# Substitutions in an antibody against a Sphingobium DUF6894 protein

A phenylalanine sits midway along a helical stretch of this target, its greasy ring flanked by acidic glutamates and by leucines. Together with nearby strands and loops, it formed the site for an antibody Fv designed against a DUF6894 domain-containing protein from Sphingobium sp. EP60837. Every structure and every effect on binding described here was predicted by computation, not measured.

The target sequence, which may be one domain of the protein: MPNGALCGWRLPIPKFNINIRTQSRISDTVPVHSDDHTALRIELARFVGELLKDHADLIWVDEDWQIDVSDETGLILYVLNITAMKTAATASIP

The starting antibody: VH: EVQLVESGGGLVKPGGSLRLSCAASGYEFYYHRIHWVRQAPGKGLEWIGYILPGFESIHYNEKFKTRFTISVDKAKNSAYLQMNSLRAEDTAVYYCTRGKILSYAFAYWGQGTLVTVSS VL: DIQMTQSPSSLSASVGDRVTITCRASEDISNNLAWYQQKPGKVPKLLIYDASNLETGVPSRFSGTGSGTDYTLTISSLQPEDVATYFCQQYKGEPFTFGQGTKLEIK

Backbone model:
């Protein structure tokens, strides 16, 4: 029995997948367990912040990133999209 | 500034055990994979495995899986490599590295810690 | 396991020369490839990731090309500080594997 847990019974914590898709490559699926959807969305946002920081140069090349959360059946529950674009004023500048 | 500092290397006899530590700072420890990589003297590099600390997702090179265990202490921003049943061919400098999230390239390296396995 | 074969194993060149080092994977790695520089007594340093992307702070004389199984690191004009061993690394599949290295020296 887990220390400090309820006597005799414990429900499994639901499993989700964080899926990262960029235009240049499909990079990764990160499994996560959570029983709190609000906390999960906050953790997703924080993870996406680190993704942007780590790959700040790629967002301007790839220009559209999709990060989604799916359950074990493959149903997409939450989506974060990040898009970067240059306007007409700077379209010819590298 | 991202910093990785390995410690715990030393001289050990065959069959012995060592635990290496990697102290991480200057970035969000939870969300970046830490890899262990080794380099035998005068040789190339060999990937051991990684952990993604926030989700404790652990992946091993199958070659090491039975003898080596990767773990973290999230409160200390530290990763560990427990090495058991050490052999002479395990003599190497052991690095922890932080990979890129998307491309698994090793952008940050510690200074390494030497493990010598010898009678 | 995906095997990475580098060539040449060593080479000597003069300052200002164009230098190329090649890396062949045993199967298609779809540009999941990095190049590292390791100077004597130093730790490896990332030069190129995803086959062609220059890492921040790396001089522009370094470039990477290739696709599929065949990849090339180029130094357009060799400098004295480029004396090092160079490694490729694939991350298409686990275990992630490295080439044996190419030792580059100045004539």
């Amino acid at each position: 029995m887990p220390n400090g847990a309820l006597c005799g019974w414990r429900l499994p914590i639901p499993k989700f997948n964080i899926n990262i898709r960029t235009q240049s490559r499909i990079s990764d699926t990160v499994p996560v367990h959570s029983d709190d959807h609000t906390a999960l969305r906050i953790e997703l946002a924080r993870f996406v912040g680190e993704l942007l920081k780590d790959h700040a140069d790629l967002i301007w090349v790839d220009e559209d990133w999709q990060i989604d959360v799916s359950d074990e059946t493959g149903l997409i529950l939450y989506v974060l999209n990040i898009t970067a674009m240059k306007t007409a004023a700077t379209a010819s500048i590298p | 500034e991202v910093q990785l500092v390995e410690s715990g290397g030393g001289l050990v006899k065959p069959g012995g055990s060592l635990r290496l530590s990697c102290a991480a700072s200057g970035y969000e420890f939870y969300y970046h994979r830490i890899h262990w990589v080794r380099q035998a003297p005068g040789k190339g590099l060999e990937w051991i495995g990684y952990i993604l600390p926030g989700f404790e997702s652990i992946h091993y090179n199958e070659k090491f899986k039975t003898r080596f265990t990767i773990s973290v202490d999230k409160a200390k921003n530290s990763a560990y490599l427990q090495m058991n049943s050490l052999r002479a061919e395990d003599t190497a400098v052991y690095y922890c590295t932080r990979g890129k999230i998307l491309s698994y390239a090793f952008a940050y390296w510690g200074q390494g810690t030497l493990v010598t396995v010898s009678s | 396991d995906i095997q990475m074969t580098q060539s040449p194993s060593s080479l000597s060149a003069s300052v200002g020369d164009r230098v190329t080092i090649t890396c062949r994977a045993s199967e298609d790695i779809s540009n999941n490839l990095a190049w590292y520089q390791q100077k004597p007594g130093k730790v490896p340093k990332l030069l190129i990731y995803d086959a062609s992307n220059l890492e921040t702070g790396v001089p522009s004389r370094f470039s990477g090309t290739g696709s599929g199984t065949d990849y090339t690191l180029t130094i357009s004009s060799l400098q004295p500080e480029d004396v090092a061993t160079y490694f490729c690394q694939q991350y298409k599949g686990e275990p992630f594997t490295f080439g044996q290295g190419t030792k580059l020296e100045i004539k």

Heavy-chain residues carry the prefix H:, light-chain residues L:, and target residues none, so H55 is a target histidine and H:F55 an antibody phenylalanine. Numbering is sequential along each chain and follows no antibody scheme.

In the starting model, the central phenylalanine, F47, was touched by H:Y31 of CDR-H1 and H:I101 of CDR-H3. CDR-H2 lay against the strand residues V30 and V32, while salt bridges joined H:R33 to D28, H:R98 to D54 and L:D50 to R25. Each variant was built on and compared with the template, the best design up to that point.

## H:Y30N

The first substitution put asparagine in place of a CDR-H1 tyrosine that had no steady contact with the target. Predicted affinity rose sharply, and the variant became the template.

The asparagine made no steady contact either, but H:L52 now packed on F47, and H:F55 on E43 and F47. Removing a bulky ring may have let CDR-H2 settle closer to the helix.

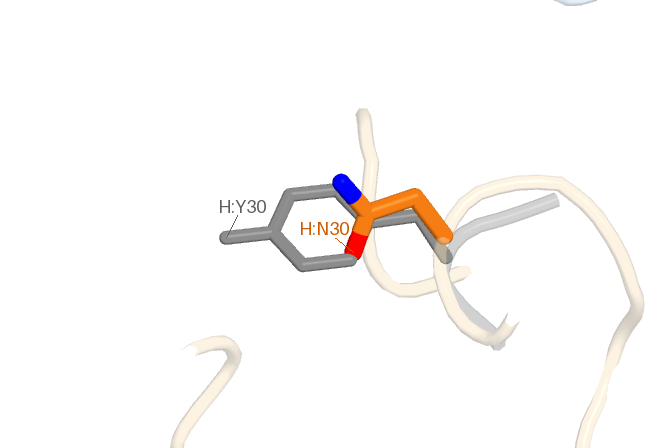
H:Y30N is shown with the old side chain in gray and the new in orange; target residues, blue in these close-ups, are too distant to be drawn here. Dashes in these pictures mark polar contacts in a single prediction; the discussion ignores those that don't recur across predictions.

## L:N31S and L:E94A

Neither L:N31 in CDR-L1 nor L:E94 in CDR-L3 touched the target steadily. With both shortened, computed binding stayed about level, and the template was kept. The new residues also stood clear. H:F55 gained L40 and L44 while H:L52 lost F47, among other shifts that evidently added up to little.

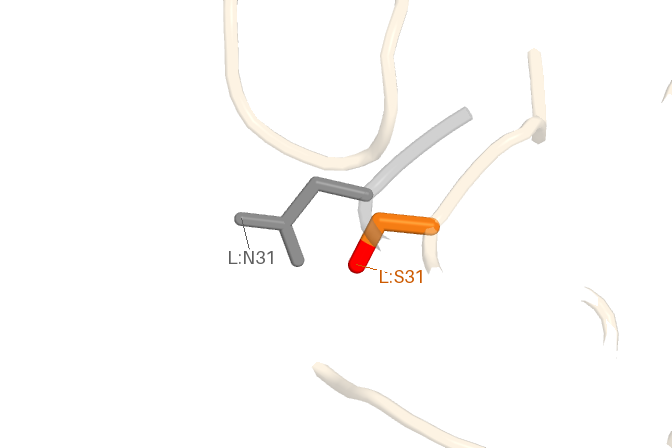
L:N31S is shown with no target residue in range.

## H:Y31F

H:Y31 hydrogen-bonded to E43 and packed on E43, R46, F47 and E50. This substitution removed only its hydroxyl. The variant came out far behind in the prediction.

Phenylalanine still packed on R46, F47 and E50 but lost E43 altogether. A tyrosine hydroxyl can donate a hydrogen bond to a carboxylate, and that bond probably anchored the ring on the helix.

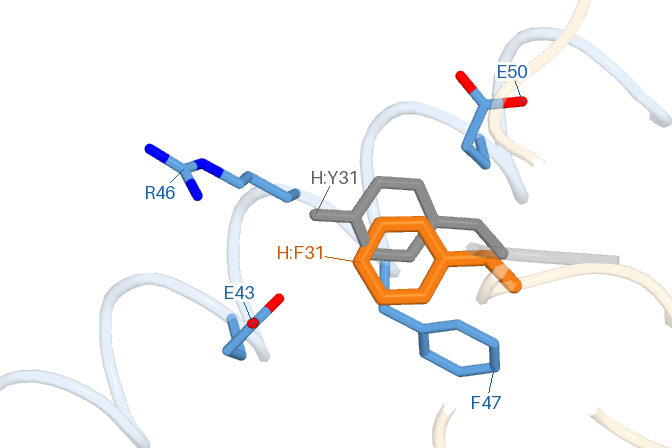
H:Y31F is shown beside target E43, R46, F47 and E50.

## H:I58T

H:I58, a CDR-H2 residue without steady target contact, was changed to the more polar threonine. Computed binding went down. Threonine stayed off the target too, and H:L102 gained T22 and W65, but neighboring H:S57 lost its hydrogen bond to the P31 backbone. A small shift of the loop may have been responsible.

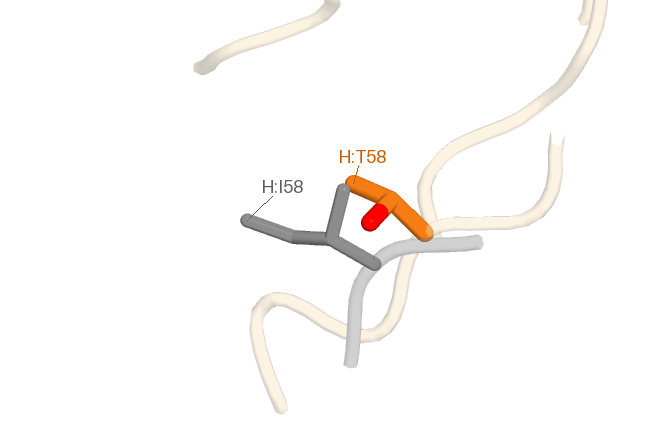
H:I58T is shown with no target residue nearby.

## H:S57R and H:S103P

H:S57 packed on P31 and hydrogen-bonded to its backbone, whereas H:S103 in CDR-H3 had no steady contact. Predicted affinity fell steeply with arginine and proline in their places.

The arginine still packed on P31 but bonded to the T29 backbone instead, and the proline only grazed I26 and H55. CDR-H2 lost some of its packing on the helix. Either a long side chain against the strand or a stiffened CDR-H3 could have been the cause.

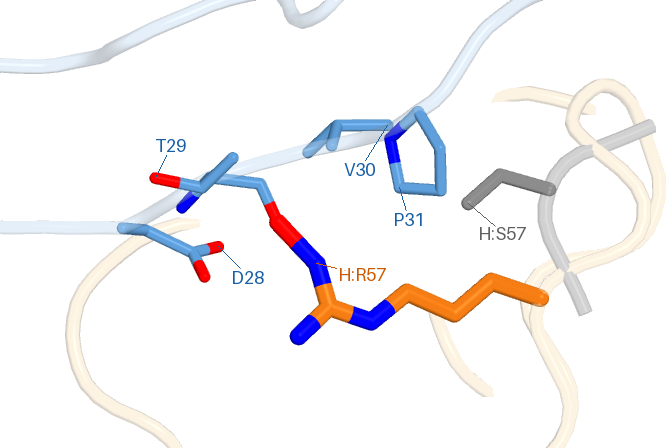
H:S57R is shown near target D28, T29, V30 and P31.

## H:Y31E

Glutamate replaced the tyrosine that lay along the helix and bonded to E43. Computed binding dropped a long way, and the variant could not be placed on the target with confidence. Losing the ring and putting a negative charge between E43 and E50 were both likely to be costly.

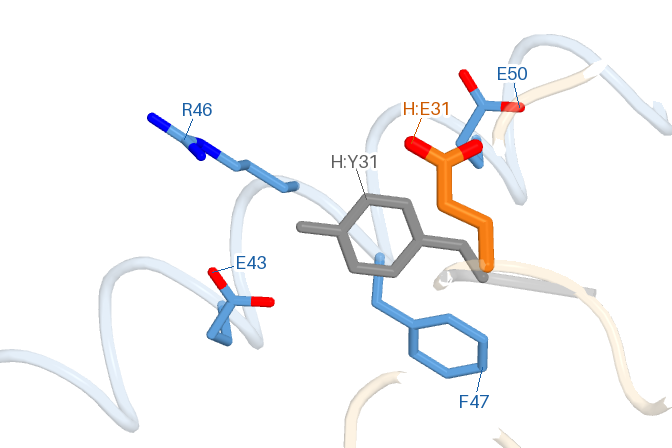
H:Y31E, laid onto the template's pose, is shown with target E43, R46, F47 and E50.

## H:H32P

H:H32 in CDR-H1 hydrogen-bonded to E50 and packed on D54. Changing it to proline left predicted affinity about where it was, so the template stood.

Proline made no steady contact, and H:S57 lost its bond to P31. Meanwhile H:L102 gained D28 and F47, and L:S30 formed a backbone hydrogen bond to R25. The histidine's contacts were apparently either minor or offset by these gains.

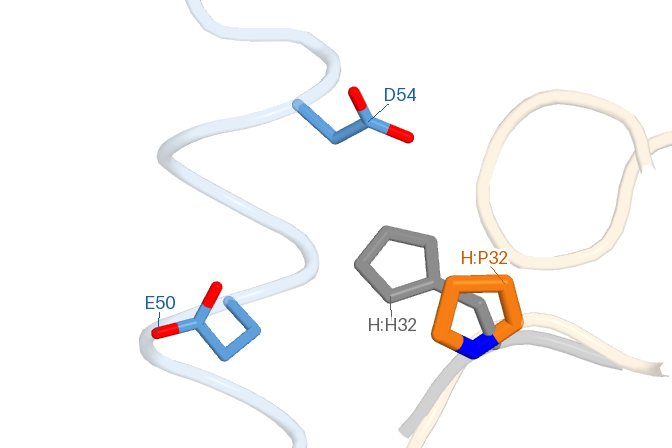
H:H32P is shown with target E50 and D54.

## H:A105Y and L:E55Q

This variant enlarged H:A105 in CDR-H3 and neutralized L:E55 in CDR-L2, neither of which had a steady target contact. It came out roughly even in the prediction and was set aside. Both new side chains remained off the target, and H:L102 traded its backbone bond to H55 for packing on I26 and D28.

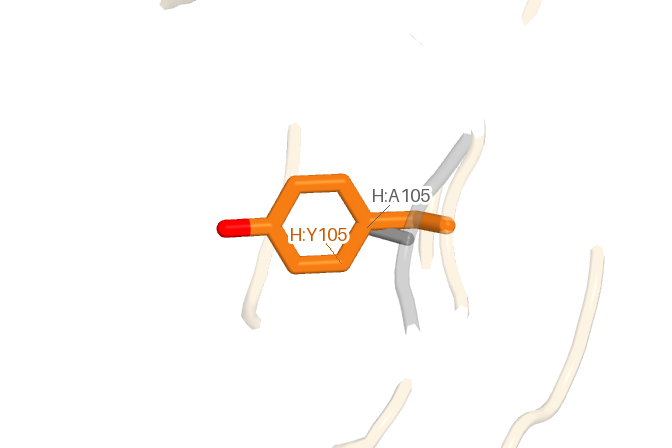
H:A105Y is shown with no target residue close enough to draw.

## H:Y31L

Leucine offered a hydrophobic but nonaromatic replacement for the tyrosine spanning E43, R46, F47 and E50. Predicted affinity fell markedly. Like phenylalanine, leucine kept R46, F47 and E50 and lost E43, and H:I101 also came away from F47. Hydrophobic packing alone seemed insufficient here.

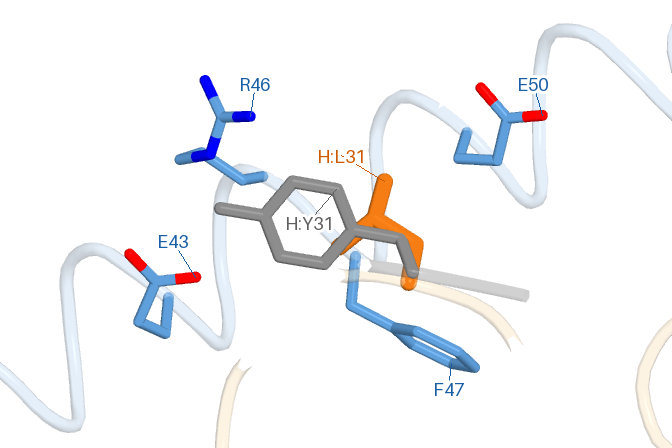
H:Y31L is shown against target E43, R46, F47 and E50.

## H:I58T, H:A105Y and L:N31S

These substitutions, all at positions without steady target contact, were next combined. The variant came out behind in the prediction.

None of the new residues engaged the target. As with H:I58T alone, the bond from H:S57 to P31 disappeared, and CDR-H2 also lost packing on E43 and F47. That resemblance suggested a role for the threonine without isolating it.

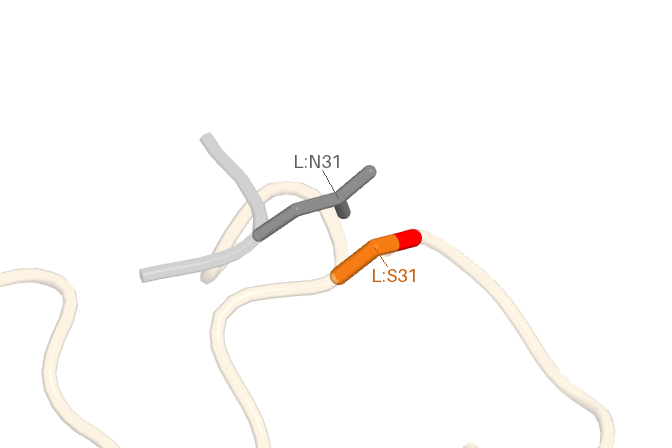
L:N31S is shown in this combination, with no target residue in range.

## H:R98Y and L:E94A

H:R98, at the base of CDR-H3, had formed a salt bridge with D54 in the starting design but only brushed it in the template. L:E94 had no steady contact. Computed binding went up, and both substitutions were carried into a new template.

Neither new residue touched the target steadily, and H:L52 lost F47, so the contacts did not explain the gain. L:E94A had earlier been part of a neutral pair, which hinted at H:R98Y, but neither was tested alone.

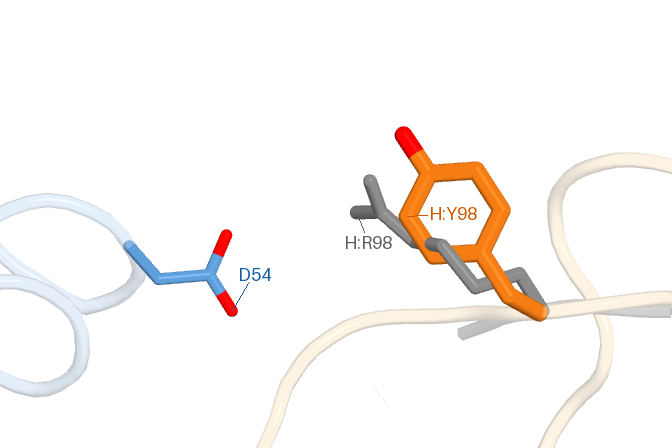
H:R98Y is shown near target D54.

## L:N31S

L:N31, still without a steady contact, was now changed to serine by itself. Predicted affinity was essentially unchanged, and the template was retained. The serine stayed clear of the target, and no contacts shifted elsewhere.

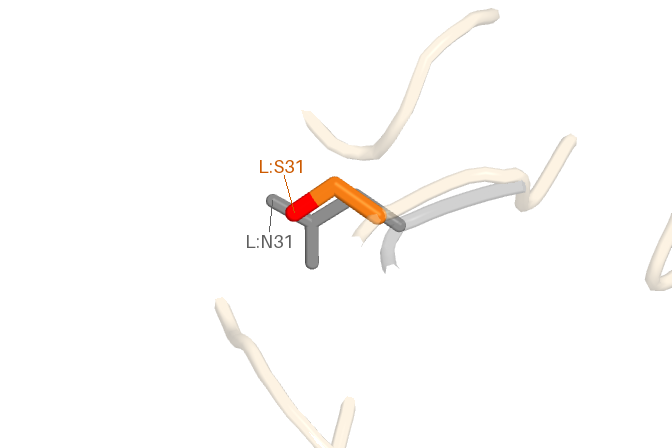
L:N31S is shown with no target residue near enough to appear.

## H:Y31L on the H:Y98 template

In this template, H:Y31 still bonded to E43 and packed along the helix. With leucine there, computed binding went down, though by less than before. Leucine again held R46, F47 and E50 but not E43, supporting the inference that the tyrosine's reach and hydroxyl mattered in both backgrounds.

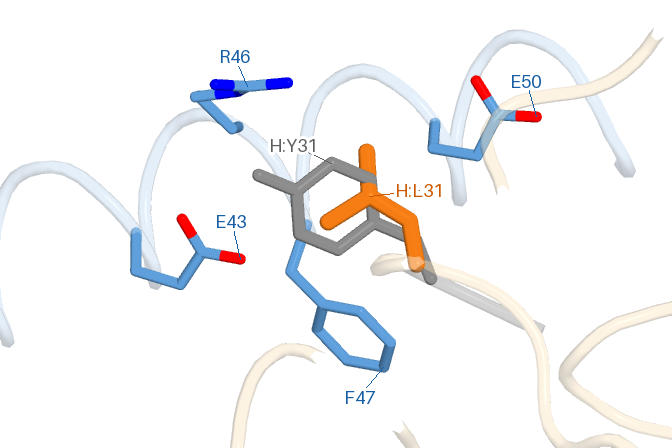
H:Y31L is shown on this template with target E43, R46, F47 and E50.

## H:I58T, L:N31S and L:E55Q

H:I58, L:N31 and L:E55 all lacked steady target contacts when they were substituted together. The variant came out ahead in the prediction and became the template, with all of these substitutions.

Of the new residues, only L:S31 reached the target, just grazing R25. H:L102 left H55 and packed on D28 and F47, and this time H:S57 kept its bond to P31. The shift of H:L102 may have helped, although a similar one had accompanied the neutral H:H32P. No single substitution could be credited, and the earlier setback with H:I58T suggested that its effect depended on context.

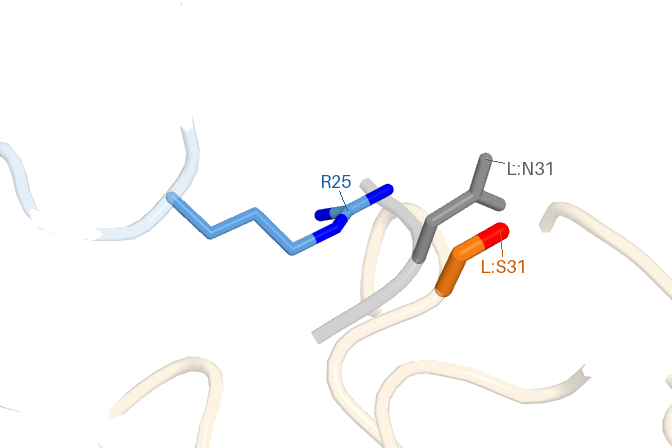
L:N31S is shown beside target R25.

## H:S57I and H:Y98R

Isoleucine replaced the serine bonded to the P31 backbone, and H:Y98, which had no steady contact, reverted to arginine. Predicted affinity fell heavily, and no reliable pose emerged. Isoleucine is bulkier than serine and its side chain cannot hydrogen-bond, but the reversion also undid part of an earlier favorable pair, so either could have contributed.

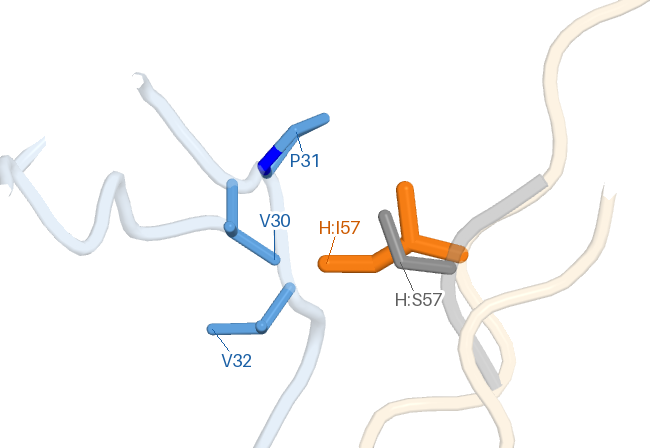
H:S57I, laid onto the template's pose, is shown with target V30, P31 and V32.

## H:N30L, H:I101F and H:Y104W

H:N30 made only glancing contact with E43, and H:Y104 hydrogen-bonded to D28. H:I101 packed on F47, E50, L51 and D54, with backbone hydrogen bonds to D54 and H55. The variant finished far behind in the prediction.

H:L30 still only skimmed E43, and H:W104 packed on D28 without the hydrogen bond. H:F101 lay against I20, V30, F47 and L51 and lost its backbone bonds, while H:L102 lost I20, D28 and F47. The ring may have taken the leucine's space, though the substitutions' effects could not be separated.

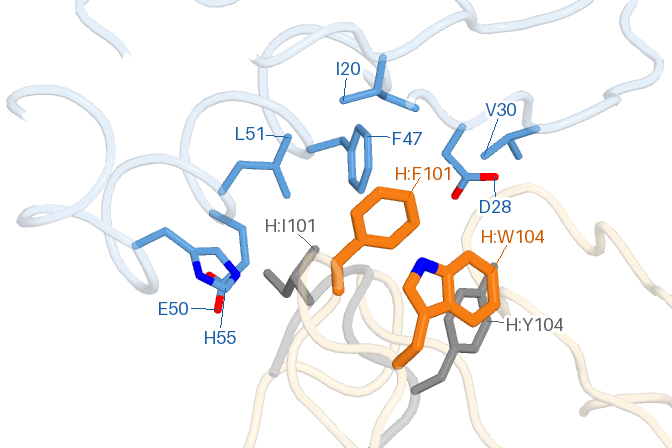
H:I101F and H:Y104W are shown among target I20, D28, V30, F47, E50, L51 and H55.

## H:Y31N and H:F55W

Asparagine replaced H:Y31, the hydrogen-bond partner of E43. Tryptophan replaced H:F55, which packed on I18, V32, L40, E43 and F47. Computed binding went down sharply.

H:N31 touched only F47 and E50. H:W55 exchanged L40 for L44 and formed its own hydrogen bond to E43, which did not rescue the variant. Given the other results at H:Y31, losing the tyrosine was the likelier cause, and the tryptophan's own effect remained unknown.

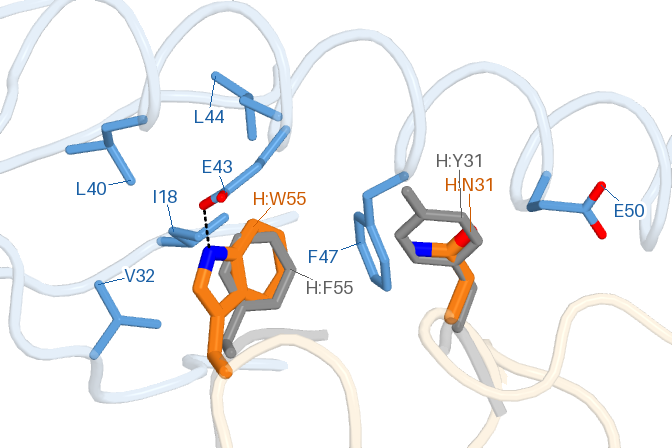
H:F55W and H:Y31N are shown with target I18, V32, L40, E43, L44, F47 and E50.

## H:I101Y

Tyrosine replaced the isoleucine that packed on F47, E50, L51 and D54 and made backbone bonds to D54 and H55. Predicted affinity fell.

H:Y101 packed on I20, F47 and L51 and gained a hydrogen bond to D28. As with phenylalanine, however, the backbone bonds vanished and H:L102 lost I20. An aromatic ring here apparently drew the loop away from the end of the helix, at a cost the new bond did not repay.

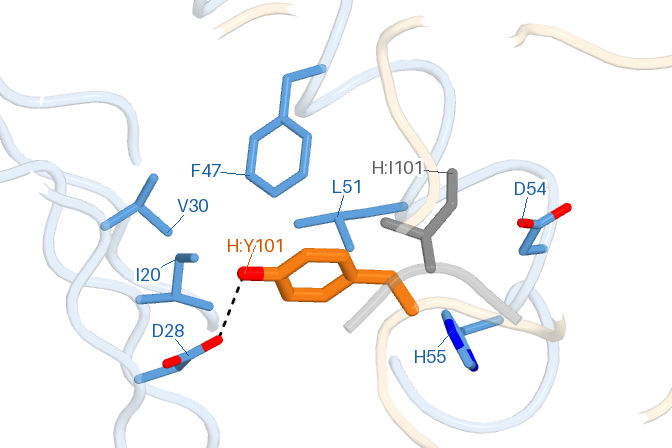
H:I101Y is shown with target I20, D28, V30, F47, L51, D54 and H55.

## The final design

The best design carried H:Y30N, H:I58T, H:R98Y, L:N31S, L:E55Q and L:E94A. It came out far ahead of the start in the prediction, with a confidently modelled interface.

Its sequence: VH: EVQLVESGGGLVKPGGSLRLSCAASGYEFNYHRIHWVRQAPGKGLEWIGYILPGFESTHYNEKFKTRFTISVDKAKNSAYLQMNSLRAEDTAVYYCTYGKILSYAFAYWGQGTLVTVSS VL: DIQMTQSPSSLSASVGDRVTITCRASEDISSNLAWYQQKPGKVPKLLIYDASNLQTGVPSRFSGTGSGTDYTLTISSLQPEDVATYFCQQYKGAPFTFGQGTKLEIK

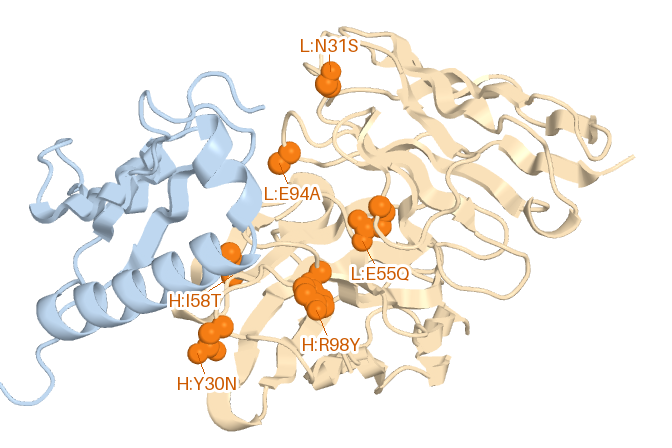
The final complex is shown with the target in pale blue, the antibody in pale orange and the side chains that differ from the start as orange spheres.

## What this target wants from a binder

The predictions favored surrounding F47 with side chains suited to its neighbors. The clearest preference was for tyrosine at H:31, with its ring along R46, F47 and E50 and its hydroxyl bonded to E43. At H:101 they favored isoleucine over an aromatic ring, preserving the backbone bonds to D54 and H55. H:F55 covered I18, V32 and L40, and H:L102 covered I20, I26 and L51, with both also reaching F47, although neither was varied alone.

Around this core, the best model kept a small hydrogen-bonding serine at H:57 against P31, and paired H:R33 and H:Y104 with D28. Support for these was weaker, since H:S57 and H:Y104 were changed only in combinations and H:R33 never.

The predictions argued against stripping the hydroxyl from H:Y31, putting an acid there between E43 and E50, or crowding H:L102 with a ring at H:101. Every computed gain came from positions with little or no direct contact, most clearly asparagine in place of tyrosine at H:30. The favored approach was therefore to preserve the anchoring side chains and vary the residues around them, judging each combination in its own background.